# Nanobody substitutions at a helix-and-loop surface of an AAA-ATPase

The target was an AAA-ATPase, or possibly one domain of it, from a family of proteins that use ATP hydrolysis to do mechanical work.

Target sequence: MGAVTLVGDRQTGKTHGLLAVAVADAIRGRRVVYQAQTLTVAYDHMRDVAEMIPETLIRRVSRTNGKYRIELFNGGVVWFRSHGQEALPASRRIDTYLLDDWASSWVPKAASAAEFLYVAQMAEDA

The site included a helical stretch running from Gly13 to Arg28, a neighboring segment around Pro54, Thr56 and Leu57, and a loop carrying Phe73 and Asn74. The binder was a nanobody of 123 residues. Numbering here is sequential along each chain and follows no antibody scheme.

Starting nanobody: QVQLVESGGGLVQAGGSLRLSCAASGSLSEILSMGWYRQAPGKERELVAAIVSNGSTKYADSVKGRFTISRDNAKNTVYLQMNSLKPEDTAVYYCNFHDLLTSGGLLSLYAYWGKGTPVTVSS

In silico complex, binder last:
């Protein structure tokens, strides 16, 4: 399993980089989790990702009870979650896990089990 | 560099049929989807039908059961068979391709559009 950590100043565009990975991996049929600090932030970025994916590829955008996801016709999917959410459907392997605005030295168990893990960590103020 | 050429539009009576074709010229890398949009005067462009690279199809509710999208991958050509046409189907129809280019570790999504082919359905 590979892991890549992105570290930099708060204005480096790390979130945009993670969203681009989410789009690219979903378009190739992969199962992706994007995890933001809050559900409000996760929802905002779900809208961003939905605008980055061609409409012709999107099967459904689901918003049921804060369980946000984008499903593609090719089997790709992106789940949008907050830091406070621990569990994903236990039966589903996640190919790519994206942790945004992460401040901890530990990662969720589901993230450590993913084939690829990308972590955008908070940098110290300069 | 990539050009999409539509054909097959025209004037037809309600209940009739038309078959639209759209062929891509130029170099495409990895076609993700081919599709048809339409725009009636004073209205926003809307998705009519799409076919994804794995063969899955998507249709607007207003055309399900009447329109069929198909493709010829060898010719980079998409087709729209339009049956049981209604005056409400009157619009300019545009074909659309999305192509994925991966080069040097960069991933680029390109959208290509045809110039449009008018379809008029008379009552």
């Amino acid at each position: 399993m590979g892991a890549v950590t992105l570290v930099g100043d708060r204005q480096t565009g790390k979130t945009h980089g993670l969203l681009a990975v989410a789009v690219a991996d979903a378009i190739r049929g992969r199962r992706v989790v994007y995890q933001a600090q809050t559900l409000t932030v996760a929802y905002d970025h779900m809208r961003d990702v939905a605008e980055m994916i061609p409409e012709t590829l999107i099967r459904r955008v689901s918003r049921t009870n804060g369980k946000y996801r984008i499903e593609l016709f090719n089997g790709g999917v992106v789940w949008f979650r907050s830091h406070g959410q621990e569990a994903l459907p236990a039966s589903r392997r996640i190919d790519t896990y994206l942790l945004d605005d992460w401040a901890s030295s530990w990662v969720p168990k589901a993230a450590s089990a993913a084939e690829f893990l990308y972590v955008a960590q908070m940098a110290e103020d300069a | 560099q990539v050009q999409l050429v539509e054909s097959g539009g025209g004037l037809v009576q309600a209940g009739g049929s038309l078959r639209l074709s759209c062929a891509a010229s130029g170099s495409l890398s990895e076609i993700l989807s081919m599709g048809w949009y339409r725009q009636a005067p004073g209205k926003e462009r809307e998705l009519v039908a799409a076919i994804v690279s794995n063969g899955s199809t998507k249709y607007a509710d207003s055309v399900k059961g009447r329109f069929t999208i198909s493709r010829d991958n060898a010719k980079n050509t998409v087709y729209l068979q339009m049956n049981s046409l209604k005056p409400e189907d009157t619009a300019v129809y545009y074909c659309n391709f999305h192509d994925l280019l991966t080069s040097g570790g960069l991933l680029s999504l390109y959208a290509y559009w045809g110039k449009g082919t008018p379809v008029t359905v008379s009552s």

The structures and the effects on binding all came from a structure prediction model, so they are plausible estimates and none was measured. Each mutant was built on the best design so far, called the parent, and compared with it.

## A50D

A50D, in the nanobody's CDR2, was computed to be strongly unfavorable. Ala50 had rested against the target's Thr56, whereas the aspartate mutant could not be placed reliably on the target. A methyl group fits a close contact easily, but a carboxylate needs more room and is costly to strip of water, which probably explains the loss. The starting design remained the parent.

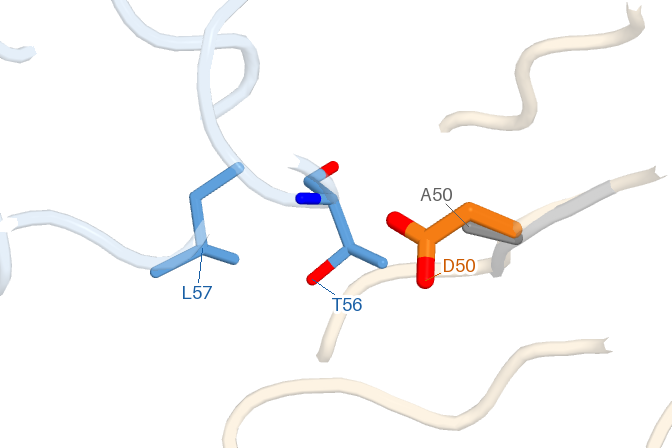
A50D laid onto the parent's pose near Thr56 and Leu57, with the old side chain in gray, the new one in orange and target residues in blue. Each close-up shows one of several predicted models, with close polar atoms joined by dashes; the description keeps to bonds found in a majority of the models.

## S33D

The CDR1 substitution S33D ranked far worse and was dropped. Ser33 had formed a hydrogen bond with the target's Thr56, and with aspartate there the model found no convincing arrangement of the complex. Aspartate can accept hydrogen bonds too, but it would have brought a full charge close to the target's nonpolar Pro54 and Leu57, a likely poor match.

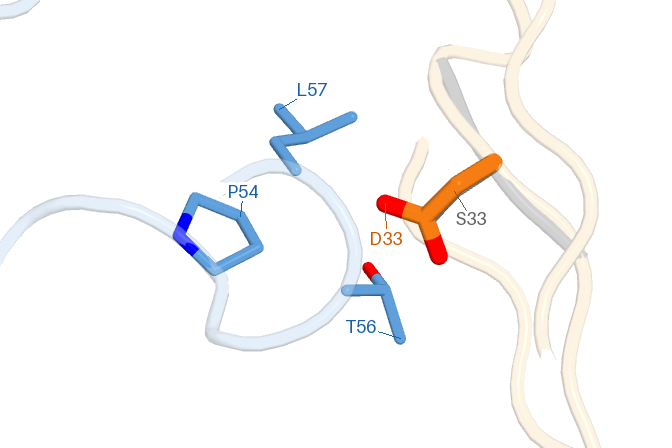
S33D laid onto the parent's pose, with target residues Pro54, Thr56 and Leu57.

## S33R and T102K

Combining S33R with T102K in CDR3 was predicted to impair binding severely. Arginine replaced the serine that bonded to the target's Thr56, while lysine replaced a threonine with no consistent target contact. The mutant had no dependable binding geometry, and this result alone could not divide the blame between the two positive charges. Neither was kept.

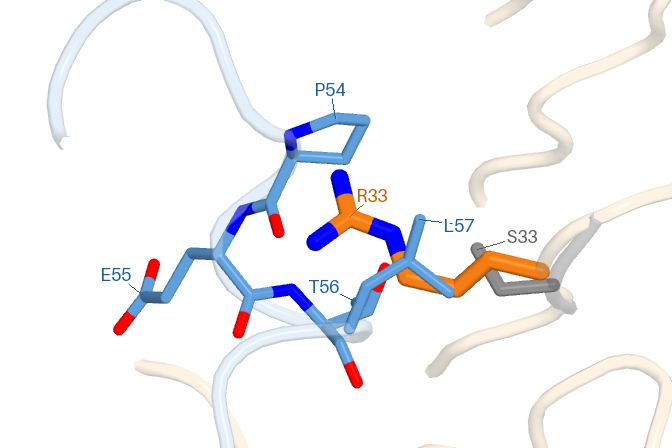
S33R from the double mutant, laid onto the parent's pose beside target residues Pro54, Glu55, Thr56 and Leu57.

## S33R

On its own, S33R was also far inferior by the score. Again the position of the nanobody became uncertain once the serine partner of the target's Thr56 was replaced. Arginine was therefore sufficient for a large loss, though that did not show T102K to be harmless. Since both charge signs had fared badly at position 33, charge itself looked unwelcome there. The parent was unchanged.

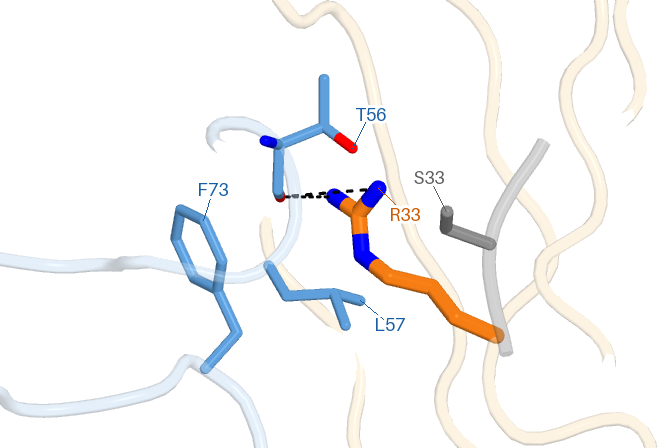
S33R shown with target residues Thr56, Leu57 and Phe73.

## S33F and S56D

The mutant carrying S33F and the CDR2 substitution S56D ranked better and became the parent. Phe33 gave up the hydrogen bond to the target's Thr56 and lay against Pro54 and Leu57, a natural nonpolar setting for an aromatic ring. The nanobody's Asp56 kept the contact that serine had made with Phe73, and also reached Asn74, whose amide is a suitable partner for a carboxylate, forming a hydrogen bond to that residue.

The whole pose shifted as well. The nanobody's Leu32 moved from the target's Leu57 to Ala24, Val52 picked up Ile27, and framework Tyr37 gained a hydrogen bond to the target's Thr56. Meanwhile Leu47 lost touch with the target's Glu55, and Ala50 with Thr56. With two substitutions and a new pose arriving together, neither substitution could be credited alone.

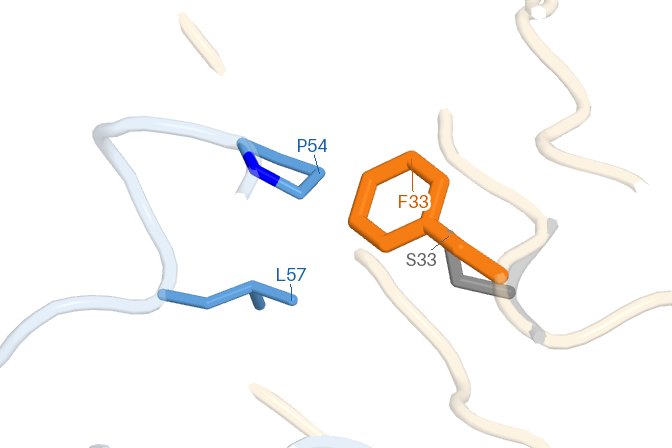
S33F beside target residues Pro54 and Leu57, with the old binder laid onto the new pose.

## L100Q

L100Q in CDR3 was computed to be unfavorable, and leucine was retained. Leu100 had covered the target's Ala24, while glutamine instead made a hydrogen bond to Arg28. The nanobody's Leu32 gained contact with Arg28 and Leu107 with Ala20, but Phe33 lost the target's Pro54, Val52 lost Leu57, and Asn54 no longer lay against Arg28. A hydrogen bond that water could equally supply seems to have been poor compensation for the lost packing.

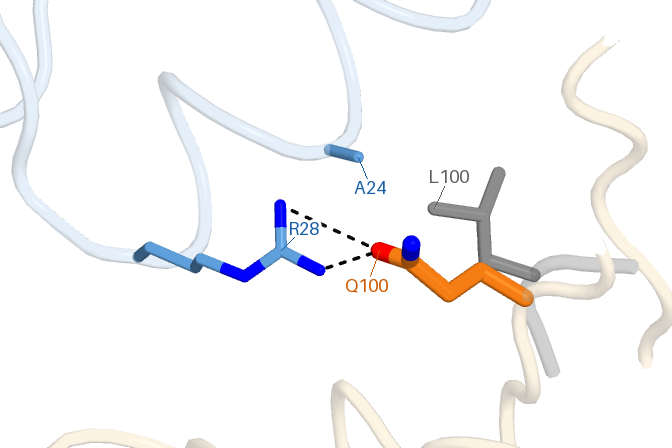
L100Q shown with target residues Ala24 and Arg28.

## S53K and L107H

Together, S53K in CDR2 and L107H in CDR3 ranked much worse, so both were discarded. Ser53 had only grazed the target's Arg28, and Leu107 had lightly brushed His16, Gly17, Ala20 and Val21. The mutant did not settle into a trustworthy pose. Lysine may have been repelled by Arg28, or the polar histidine may have suited the largely nonpolar helix face badly, but the two effects were not separated.

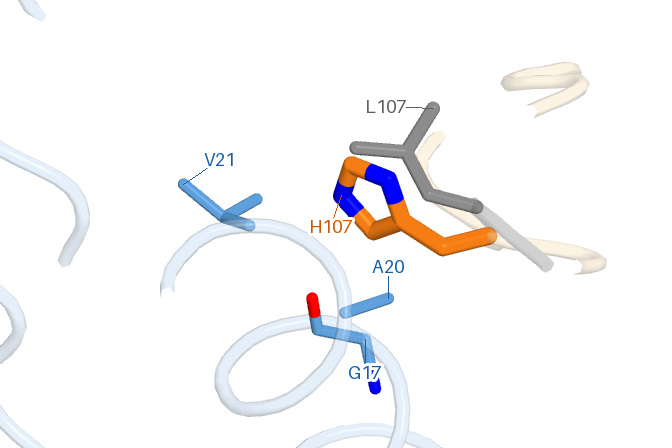
L107H from the double mutant, laid onto the parent's pose near target residues Gly17, Ala20 and Val21.

## L107P

L107P was predicted to improve binding and was carried forward. Where leucine had made only glancing contacts, Pro107 sat firmly against the target's Gly17 and Val21. Glycine leaves a shallow hollow on a helix surface, and the compact proline ring plausibly fitted it better than the longer leucine. Proline also restricts the backbone and may have helped hold CDR3 in a suitable shape.

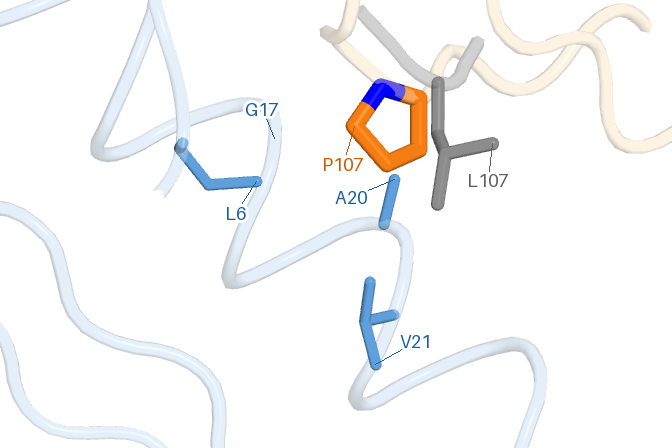
L107P shown with target residues Leu6, Gly17, Ala20 and Val21.

## E30Y and P107N

Pairing E30Y in CDR1 with P107N proved far inferior by the score. In the parent, Glu30 formed a salt bridge with the target's Arg28, and Pro107 fitted against Gly17 and Val21. Tyrosine removed the charge needed for the former, and asparagine put a polar amide at the latter. No reliable complex emerged, and either substitution or both could have been responsible. Glu30 and Pro107 stayed.

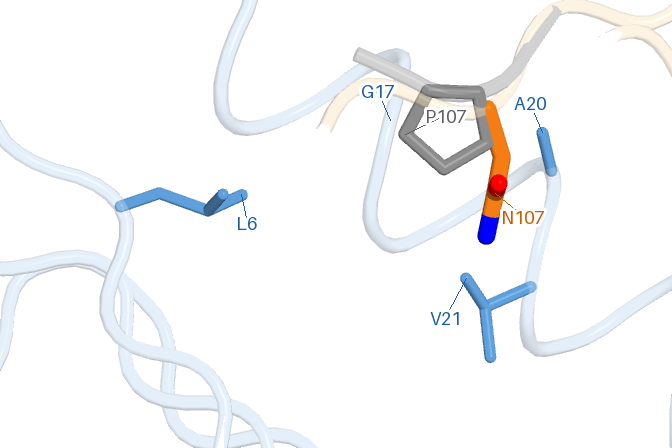
P107N from the double mutant, shown with target residues Leu6, Gly17, Ala20 and Val21.

## L32V

The CDR1 substitution L32V ranked about level with the parent and was not adopted. Leu32 had spanned the target's Ala24 and Ile27, whereas the shorter valine reached only Ala24. Elsewhere, the nanobody's Leu100 gained a contact with Ala20. These changes may have offset one another, or the reach to Ile27 may have mattered little with Val52 also touching that residue in the parent.

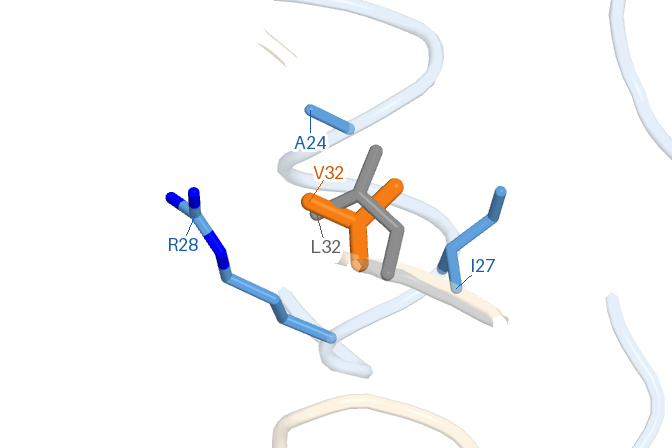
L32V shown with target residues Ala24, Ile27 and Arg28.

## S53E

S53E was computed to be essentially neutral. In place of serine's marginal contact, Glu53 lay along the target's Arg28 and formed a salt bridge with it, while the nanobody's Asn54 lost its packing against the same arginine. The charges were complementary, but Arg28 already had a partner in the parent's Glu30, so another acid may have had little to add. Ser53 was kept.

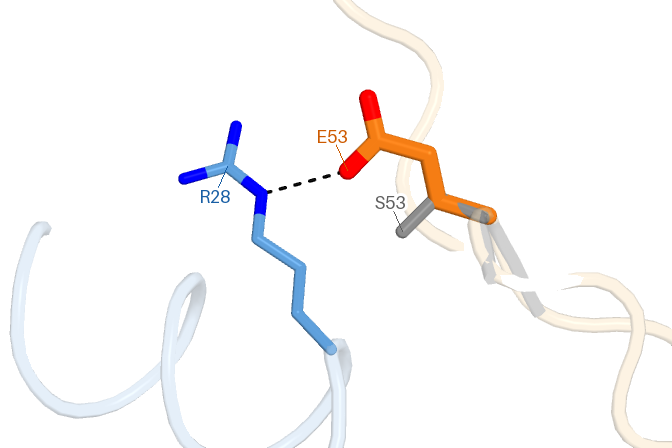
S53E shown with the target's Arg28.

## F33L

With F33L, predicted binding was about the same, and the parent kept its phenylalanine. Leucine touched the target's Pro54 and Leu57 just as the ring had. The nanobody's Leu32 gained a contact with Arg28, and Leu109 lost one with Ala20. The result suggested that a sizable hydrophobic side chain served at position 33 whether or not it was aromatic.

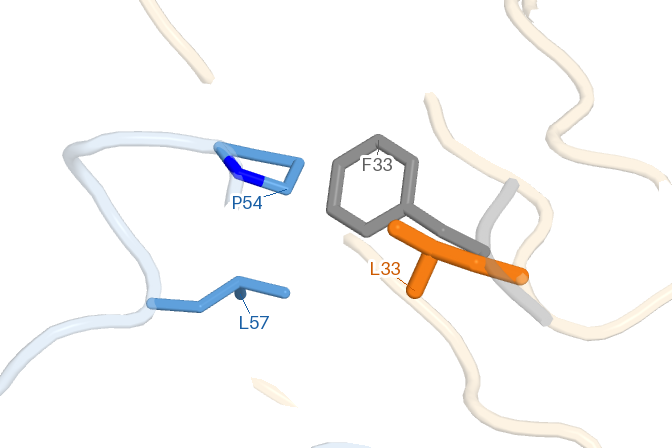
F33L shown with target residues Pro54 and Leu57.

## L109I

L109I in CDR3 was superior by the score, making this mutant the new parent. Both leucine and isoleucine contacted the target's Ala20 and Val23, so the contacts did not explain the gain. Isoleucine branches closer to the backbone and might have fitted these small nonpolar residues more snugly, but that was conjecture.

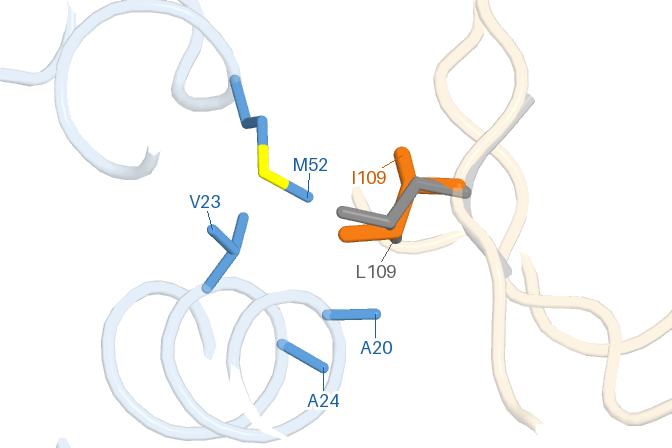
L109I shown with target residues Ala20, Val23, Ala24 and Met52.

## F33P

For F33P the computed effect was strongly unfavorable, and Phe33 stayed. Proline still touched the target's Leu57 but exchanged Pro54 for Ile27, and the nanobody's Val52 lost its contact with Leu57. Being nonpolar was evidently not enough here. Proline lacks the reach of phenylalanine or leucine and, unlike those residues or the original serine, has no backbone NH, so it may also have distorted the end of CDR1.

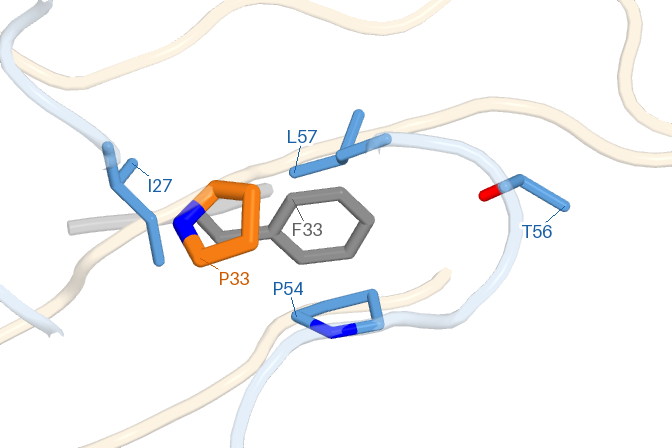
F33P shown with target residues Ile27, Pro54, Thr56 and Leu57.

## S53E revisited

Made on the parent that now carried Ile109, S53E again ranked about the same and was left out. Ser53 had only skimmed the target's Ile27 and Arg28, and glutamate once more formed a salt bridge with Arg28. That ion pair had thus appeared on two backgrounds without a clear predicted benefit, perhaps because the cost of desolvating the charges canceled their attraction.

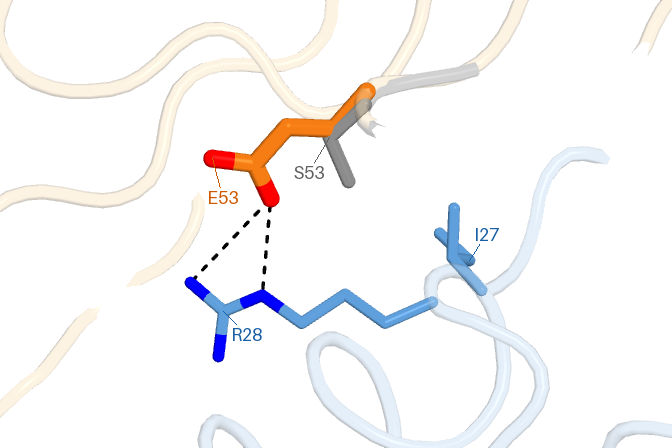
S53E shown with target residues Ile27 and Arg28.

## The resulting design

The best design overall was the L109I mutant, which carried S33F, S56D, L107P and L109I. It ranked far better than the starting nanobody, and its interface was modelled with confidence.

Final nanobody: QVQLVESGGGLVQAGGSLRLSCAASGSLSEILFMGWYRQAPGKERELVAAIVSNGDTKYADSVKGRFTISRDNAKNTVYLQMNSLKPEDTAVYYCNFHDLLTSGGLPSIYAYWGKGTPVTVSS

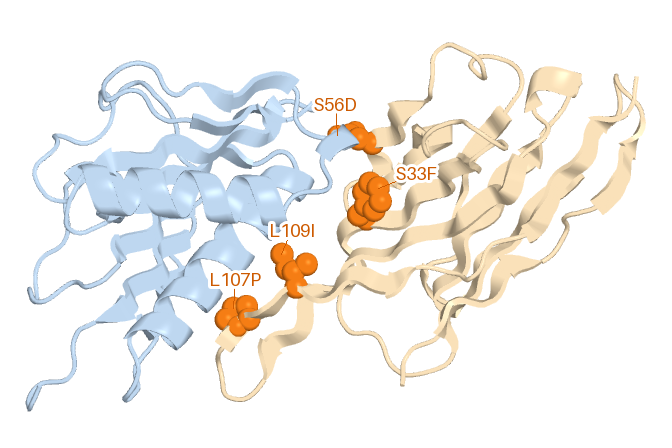
The whole final complex, with the target in pale blue, the nanobody in pale orange and the side chains that differ from the start as orange spheres.

## What the predictions favored at this site

The predictions favored nonpolar coverage of the target's helix by the nanobody's CDR3: Leu106 against Gly13 and Lys14, a compact proline at 107 against Gly17 and Val21, isoleucine at 109 against Ala20 and Val23, and leucine at 100 over Ala24. In CDR1, leucine or valine served at 32 beside Ala24, and phenylalanine or leucine at 33 against Pro54 and Leu57. The nanobody's Val52 bridged the target's Ile27, Leu57 and Phe73, and His98 also touched Pro54.

Polar contacts complemented this packing, although their individual contributions were not isolated. The nanobody's Glu30 paired with Arg28, Asn54 bonded to the backbone of that arginine, and Asp56 bonded to Asn74. Tyr37 and Lys58 formed hydrogen bonds to the target's Thr56, the lysine through its backbone.

The predictions argued against aspartate, arginine or proline at nanobody position 33, against glutamine at 100 and, in the starting pose, against aspartate at 50. Polar residues at 107, lysine at 53 and tyrosine at 30 were suspect, but appeared only in double mutants. An extra salt bridge to Arg28 brought no clear gain, so the modelled preference was for well-fitted hydrophobic side chains on the helix and the Pro54–Leu57 patch, with polar groups placed where the target offered a partner.